# Changing a Nanobody Against a Bacterial DUF1801 Domain-Containing Protein

Target, DUF1801 domain-containing protein: MVSVDEYLAGTSAPNREALERIRRVIKQSLPDAIEQMSYGIPGFKYQGKYLCGYAAFKNHLSFFPASNAIAELHDELAGYKLSKGTIQFTLDNQIPEPLLVKLLAVRRSEIESKK

Starting nanobody, numbered sequentially along the chain: QVQLQESGGGSVQAGGSLTLSCAASGYTDNIIQMGWFRQAPGKENEGVAAILAIGGPTTYADSVKGRFTISRDNAKDTVYLRMNSLKPEDTAIYYCASVDEDPEEFAFKIYWGQGTQVTVSS

Modelled complex:
Amino acid sequence: MVSVDEYLAGTSAPNREALERIRRVIKQSLPDAIEQMSYGIPGFKYQGKYLCGYAAFKNHLSFFPASNAIAELHDELAGYKLSKGTIQFTLDNQIPEPLLVKLLAVRRSEIESKK
Amino acid sequence: QVQLQESGGGSVQAGGSLTLSCAASGYTDNIIQMGWFRQAPGKENEGVAAILAIGGPTTYADSVKGRFTISRDNAKDTVYLRMNSLKPEDTAIYYCASVDEDPEEFAFKIYWGQGTQVTVSS
């Protein structure tokens, strides 16, 4: 199975830098989250549940913070192409750290409230 | 939505070689990885090989390591499975699959081809 480090090593240097930044923010924000690969994409689980994922594509990068996080923070995400579960971004319009932290907090609270 | 078309299946004697192709068409911008699964008569579906769309790492089932090679032509959105040193146990329907970004629900959706028969006789 491909590891997160192997995935990131296979990306272009600019994409790798952008994804490594997201990886660091997640580790700093939720140290208890477990890093893993799912379906070829790096991501994290928290308390046994999906927390988030991130990936590079041909023409964009994506952050996958689950649908409730996107819905709750929709107004702050106006500059990004969105779907229910995906925030698409580019190297010249990345997701700032404070917004990443907010997205993670919403998903974390959702996971904790379902217990 | 992506569409997958396999080709290259057929019959070959043990020790022989075949190369399968899988061309992805339609909406290919969200492909995460492509790969091959196989199903022999009376057996469960088995993952054979996979390659990430971003290029780089490949994975293989232990039963095919050293004999099969997956590769990708980035310009054509096509993956290949080169199968060498074929054995009767490799007889199966081989399915191309892609794992794609899912814009509606969760992060991923799997698309399947129709399958191509590979038969290896003694």

Every structure here is a computer model, and every effect reported rests on how a structure prediction model rated the interface, not on a laboratory measurement.

## 1. I32→L + Q33→E + P103→D

This variant changed two neighbors in CDR1 and one residue in CDR3. It was far less likely to bind, by the model, so the working design stayed as it was. There, I32 packed against the target's G40, I41 and F57, the Q33 side chain hydrogen-bonded to the backbone of Y39, and the backbone of P103 hydrogen-bonded to S83. The model gave no reliable placement for the replacements. Two of them added negative charge, which may have suited these spots poorly, but three changes together cannot be ranked.

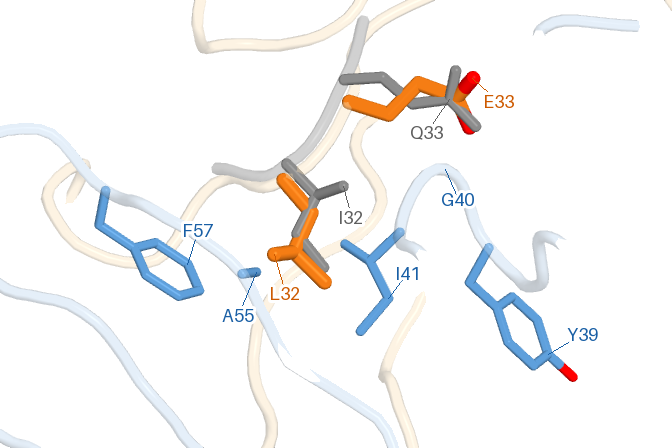
I32→L and Q33→E in CDR1, with the old side chains in gray, the new ones in orange and the target's Y39, G40, I41, A55 and F57 in blue. Here and below, any dashes link polar atoms that lie close in one sampled model; some don't hold up in repeat predictions, and the text doesn't count them.

## 2. F108→N

F108 sits late in CDR3, and here it alone became asparagine. Computed binding went down sharply, and the change was dropped. The phenylalanine had packed on the target's Y39 and I41. Asparagine is smaller, polar and not aromatic, so it probably could not replace that greasy contact, though its own position was not predicted with confidence.

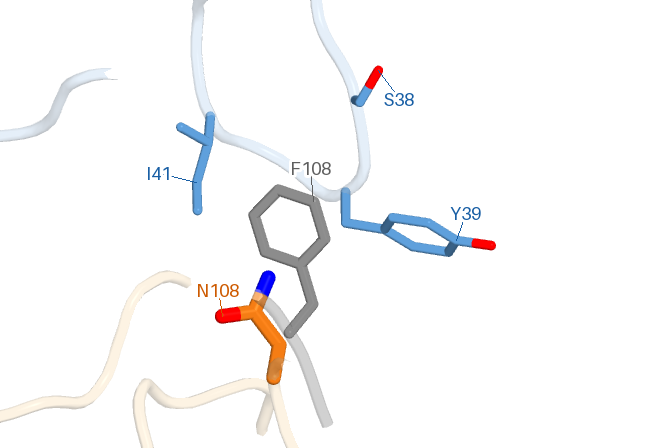
F108→N beside the target's S38, Y39 and I41.

## 3. I54→Y

In CDR2, I54 was exchanged for tyrosine. The variant was less likely to bind, by the model, a plain loss rather than a drastic one, and I54 was kept. The isoleucine had nestled against Y7, on a target helix, and A56, on a strand. Tyrosine is much bulkier and may not have fitted the same space, but the model offered no dependable pose to confirm this.

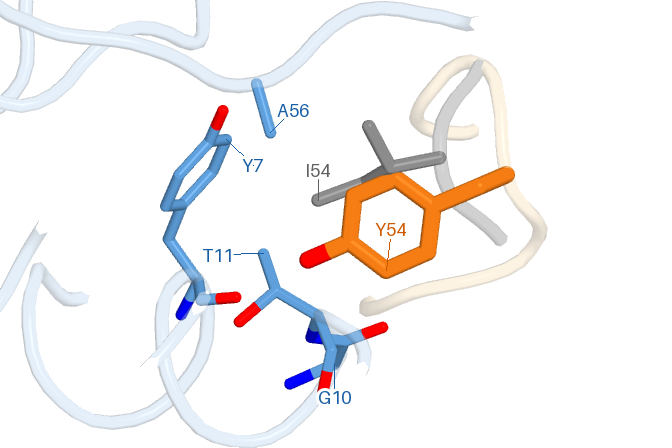
I54→Y laid onto the earlier design's pose, near the target's Y7, G10, T11 and A56.

## 4. Q33→E + P103→D

Here the two acidic replacements from the first variant were tried with I32 left alone. Computed binding again fell a long way, and neither was carried forward. The fall therefore did not need the I32→L change. At stake were the Q33 side chain's bond to the backbone of Y39 and the P103 backbone's bond to S83. Added negative charge remains a possible cause, but the pair does not show which member did the harm.

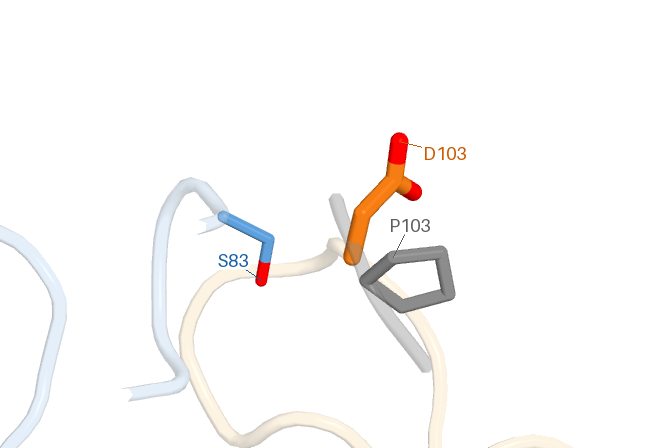
P103→D in CDR3, with the target's S83.

## 5. Q33→H

This time Q33 changed by itself, to histidine. The result was far less likely to bind, by the model, and glutamine remained in the working design. Glutamine's flexible amide had reached the backbone of the target's Y39. Histidine's ring has a different shape and reach, which may have disturbed that arrangement. Its new contacts could not be read with any trust.

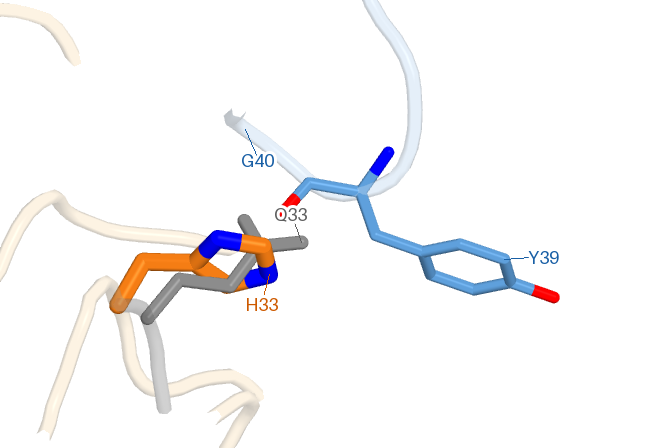
Q33→H in CDR1, with the target's Y39 and G40.

## 6. T28→P + I32→Y

Both changes fell in CDR1. Computed binding dropped steeply, and the working design was left unchanged. T28 had hydrogen-bonded to the target's K58, and I32 had packed on G40, I41 and F57. Proline lacks threonine's hydroxyl, and tyrosine is larger than isoleucine, so either swap could have hurt. Without a trustworthy pose or a single-change variant, the blame cannot be divided.

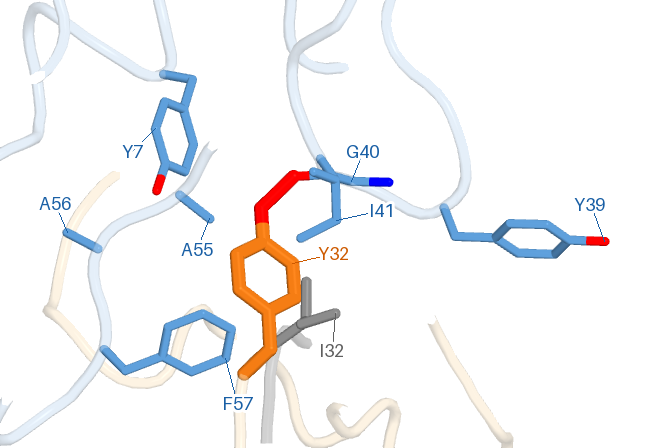
I32→Y in CDR1, surrounded by the target's Y7, Y39, G40, I41, A55, A56 and F57.

## 7. P57→I + A107→P

One change was in CDR2, the other in CDR3. This variant was far more likely to bind, by the model, and both changes entered the working design. I57 kept the contacts P57 had made with the target's V2 and E6. At 107, alanine had made no lasting contact, whereas proline packed on Y50 and F64. Elsewhere, I54 shifted from Y7 to F57, E101 gained T86, and D77 lost its salt bridge with K58. The added nonpolar contact at 107 may have helped, but the two changes were never separated.

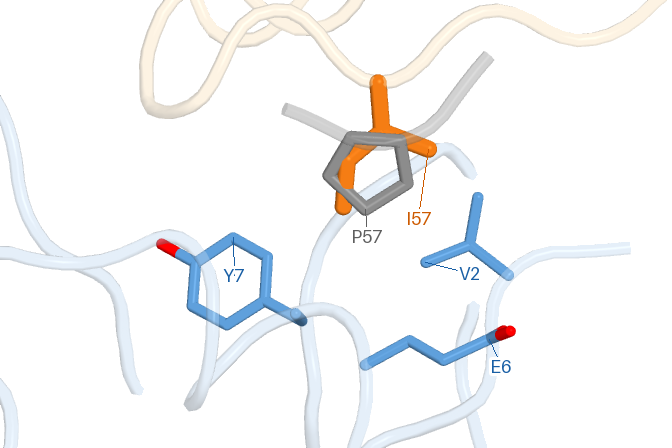
P57→I in CDR2, with the target's V2, E6 and Y7.

## 8. Y27→Q + E101→L + I110→F

These changes touched CDR1 once and CDR3 twice. Computed binding went down by a large margin, and none was kept. Y27 had no steady target contact and I110 only grazed Y39. E101 was much busier: it packed on F57, F64 and T86 and hydrogen-bonded to H60, S62 and Q88. Leucine cannot form those hydrogen bonds, a possible part of the loss, but the mixture hides each change's share and the new pose was uncertain.

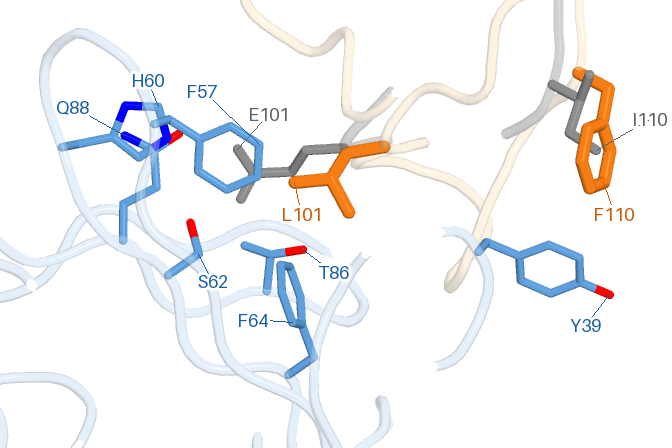
E101→L and I110→F in CDR3, with the target's Y39, F57, H60, S62, F64, T86 and Q88.

## 9. I31→W + Q33→W

Two CDR1 residues became tryptophan. The variant was far less likely to bind, by the model, so both original residues stayed. W33 still hydrogen-bonded to the backbone of the target's Y39, while W31 lost even the light touch I31 had made on F57. I54 moved off F57 and onto Y7, G10 and A56. These contacts do not explain so large a fall. They do suggest that keeping the bond to Y39 was not enough.

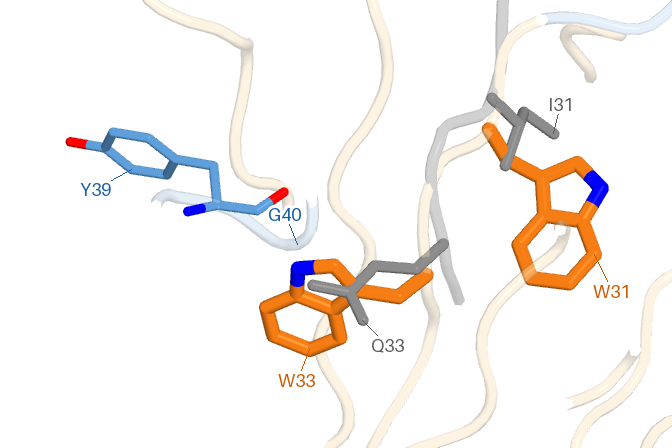
I31→W and Q33→W in CDR1, with the target's Y39 and G40.

## 10. E104→G

In CDR3, E104 was replaced by glycine, which has no side chain. Computed binding went up plainly, and G104 joined the working design. The glutamate had only brushed the target's K84; the glycine formed a backbone-to-backbone hydrogen bond with G85. Next door, E105 now hydrogen-bonded to S67 and packed on S67 and K84. Some contacts went: Q33's bond to Y39, E101's packing on T86 and F106's on Y50. Glycine's flexibility may have let the loop settle into this new arrangement.

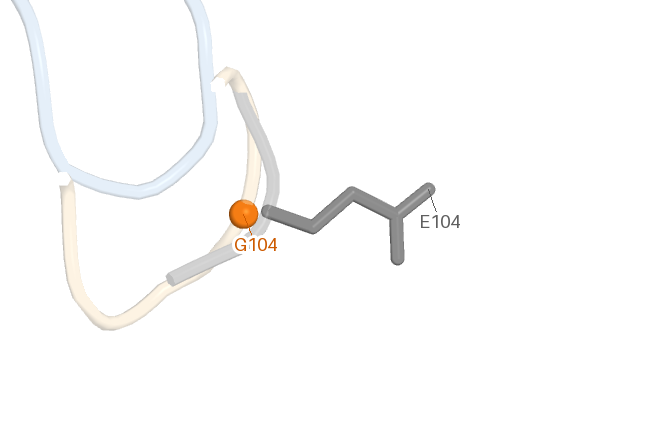
E104→G in CDR3, where no target residue lies close enough to be drawn.

## 11. Q33→K + G55→Q + I110→T

This variant combined changes in CDR1, CDR2 and CDR3. It was more likely to bind, by the model, and all three were carried forward. Q33 had by then only skimmed Y39 and G40, while K33 packed on G40. G55 had barely met G10; Q55 hydrogen-bonded to Y7 and T11 and packed on Y7 and G10. Position 110 had no steady contact before or after. I54 gained K58 but lost T11, and L52 lost G40. Q55's longer, polar side chain may have contributed, but the three were not tested apart.

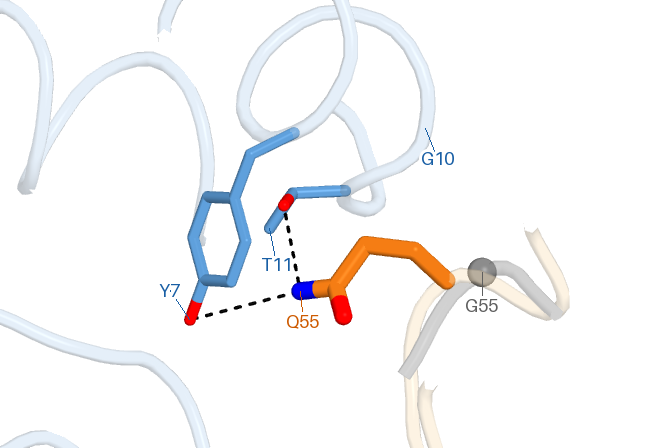
G55→Q in CDR2, with the target's Y7, G10 and T11.

## 12. D29→E

D29, in CDR1, was lengthened to glutamate. Computed binding hardly moved, and the working design kept D29. The aspartate had formed a salt bridge with the target's K58 and a hydrogen bond to N59, yet E29 made only faint contact with F57 and N59. Glutamate keeps the negative charge near a positive lysine, which may be why so little was lost.

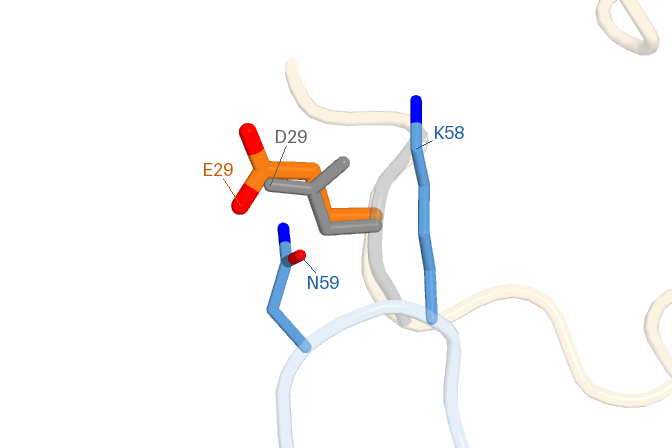
D29→E in CDR1, with the target's K58 and N59.

## 13. E101→Y + G104→A

Both changes were in CDR3. The variant was far less likely to bind, by the model, and was set aside. E101 had hydrogen-bonded to H60, S62 and Q88 while packing on F57 and F64; Y101 instead packed on F64 and T86 and hydrogen-bonded to T86. A104 lost the light contacts G104 had made with S83, K84 and G85. Contacts by K33 to G40, V99 to Y39 and the P103 backbone to S83 also vanished. Tyrosine's bulk may have shifted the loop, but G104→A could have contributed.

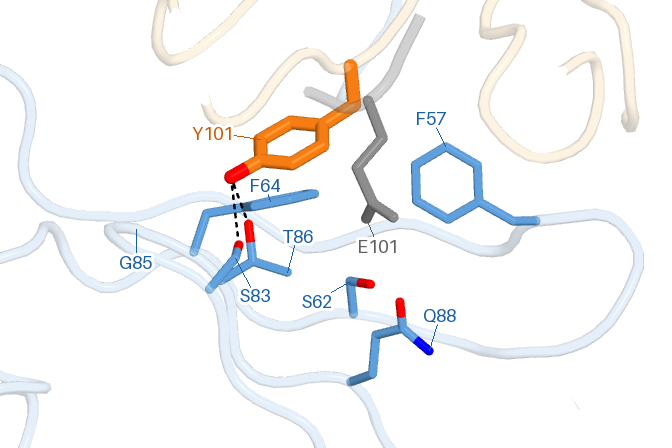
E101→Y in CDR3, with the target's F57, S62, F64, S83, G85, T86 and Q88.

## 14. F106→N

F106, also in CDR3, became asparagine. By the model, binding was about as likely as before, so the phenylalanine was retained. F106 had packed on the target's Y39, and N106 scarcely met it. A polar residue was thus tolerated here, perhaps because this aromatic contact was not central to the interface.

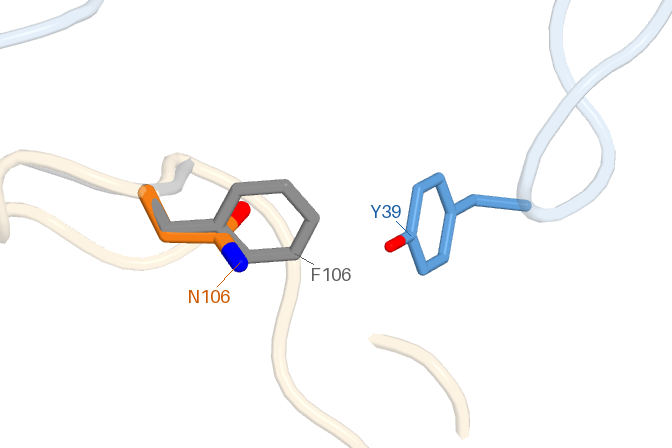
F106→N in CDR3, with the target's Y39.

## 15. E101→A

Now E101 changed alone, to alanine. Computed binding stayed roughly level, and the working design did not change. A101 still packed on F57 and F64 but lost the hydrogen bonds to H60, S62 and Q88. N30 gained a bond to H60, and L52 regained G40; E105, however, lost its contacts with S67, and the P103 backbone switched partner from K84 to G85. The gains may have offset the losses. Losing E101's hydrogen bonds, then, did not by itself bring a steep fall.

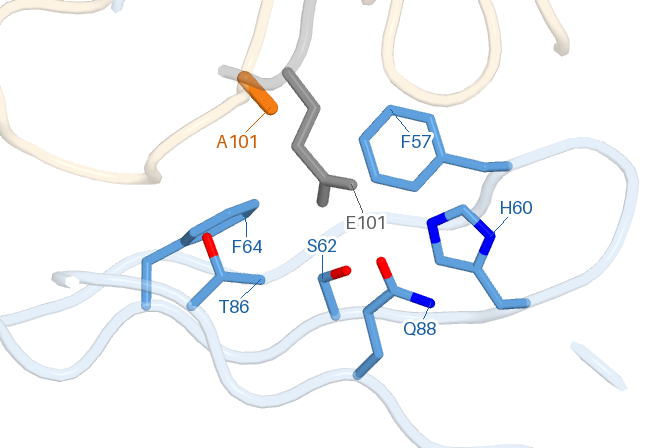
E101→A in CDR3, with the target's F57, H60, S62, F64, T86 and Q88.

## 16. D29→S

Position 29 was revisited with serine. This variant was less likely to bind, by the model, and D29 stayed in place. The salt bridge with K58 and the hydrogen bond to N59 were gone, leaving slight contact with F57 and H60. Glutamate had lost the same bonds at little cost, so the difference may lie in charge: serine is neutral, while aspartate and glutamate are both negative.

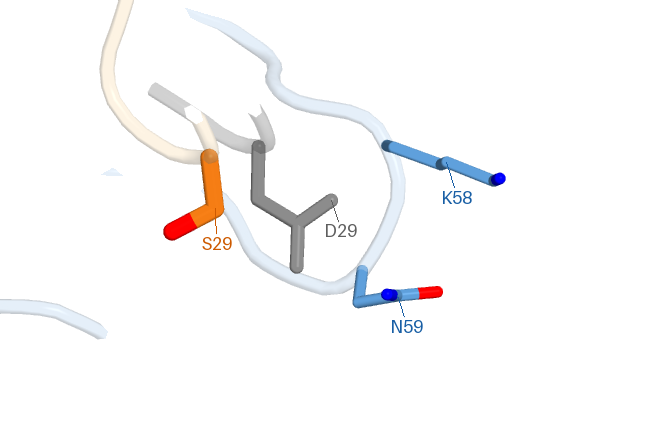
D29→S in CDR1, with the target's K58 and N59.

## 17. I32→L

I32→L was now tested without companions. Computed binding went down, a clear but not extreme drop, and isoleucine was kept. L32 still packed on the target's I41 and F57 but lost G40. K33 also lost G40, and V99 lost Y39, while I54 gained A56. Leucine is as greasy as isoleucine but branches differently, so shape may matter here.

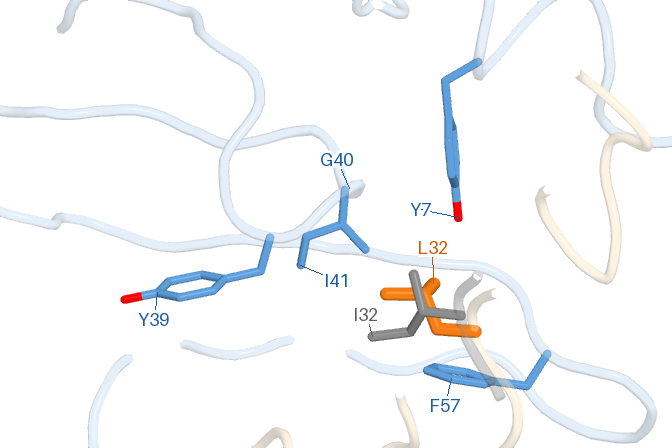
I32→L in CDR1, with the target's Y7, Y39, G40, I41 and F57.

## 18. N30→P + I32→V

The last variant changed two CDR1 residues. It was less likely to bind, by the model, and neither change was adopted. V32 kept all of I32's contacts, with G40, I41 and F57. P30 touched F57 lightly but no longer H60, and V99 lost its packing on Y39. Valine is slightly smaller and proline more rigid; either could have mattered, and the contacts do not decide between them.

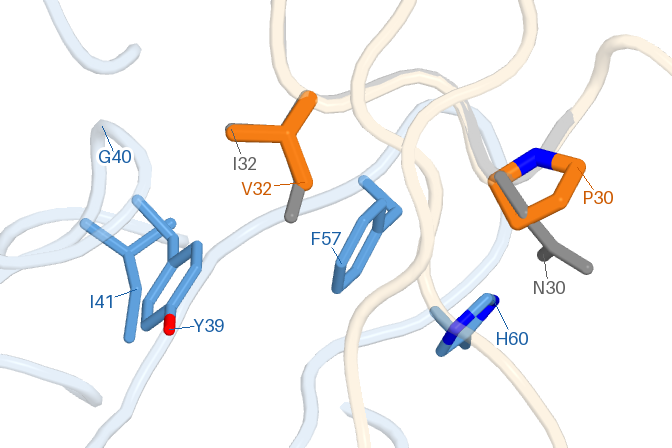
N30→P and I32→V in CDR1, with the target's Y39, G40, I41, F57 and H60.

## The best design and what this target wants

The best design was the one reached with Q33→K + G55→Q + I110→T, on top of P57→I, A107→P and E104→G. By the model, it was far more likely to bind than the starting nanobody.

Final sequence: QVQLQESGGGSVQAGGSLTLSCAASGYTDNIIKMGWFRQAPGKENEGVAAILAIQGITTYADSVKGRFTISRDNAKDTVYLRMNSLKPEDTAIYYCASVDEDPGEFPFKTYWGQGTQVTVSS

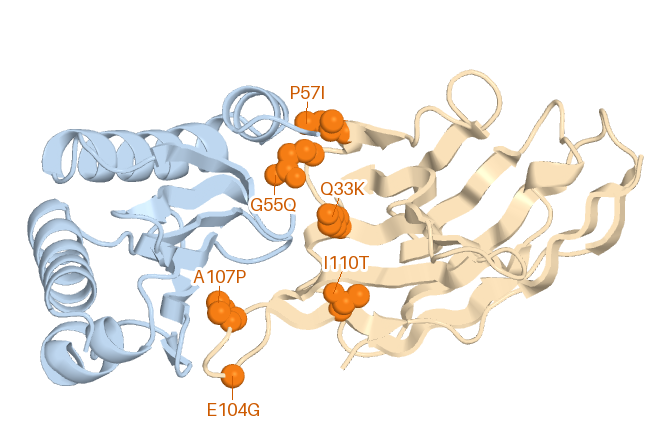
The whole final complex, with the target in pale blue, the binder in pale orange and the side chains that differ from the start as orange spheres.

The predictions favor a greasy core against the target's Y39, G40, I41, F57 and F64. Position 32 wants isoleucine: leucine alone lowered computed binding, and valine and tyrosine did so in company. F108 should stay aromatic, since asparagine there was very costly, whereas F106 tolerated it. At 54, isoleucine was favored over the bulkier tyrosine.

Near K58, position 29 appears to want a negative charge. Glutamate served about as well as aspartate; serine did not. E101 could become alanine with little change, but leucine and tyrosine came with large losses, each in a combination.

Glycine at 104 is well supported, and the bonds of neighboring E105 to S67 may help. I57 with P107, and K33 with Q55 and T110, are best treated as sets, because their members were never separated. At 33, histidine is best avoided, and glutamate and tryptophan look risky, though both were tried only in company. Aspartate at 103 carries the same caution.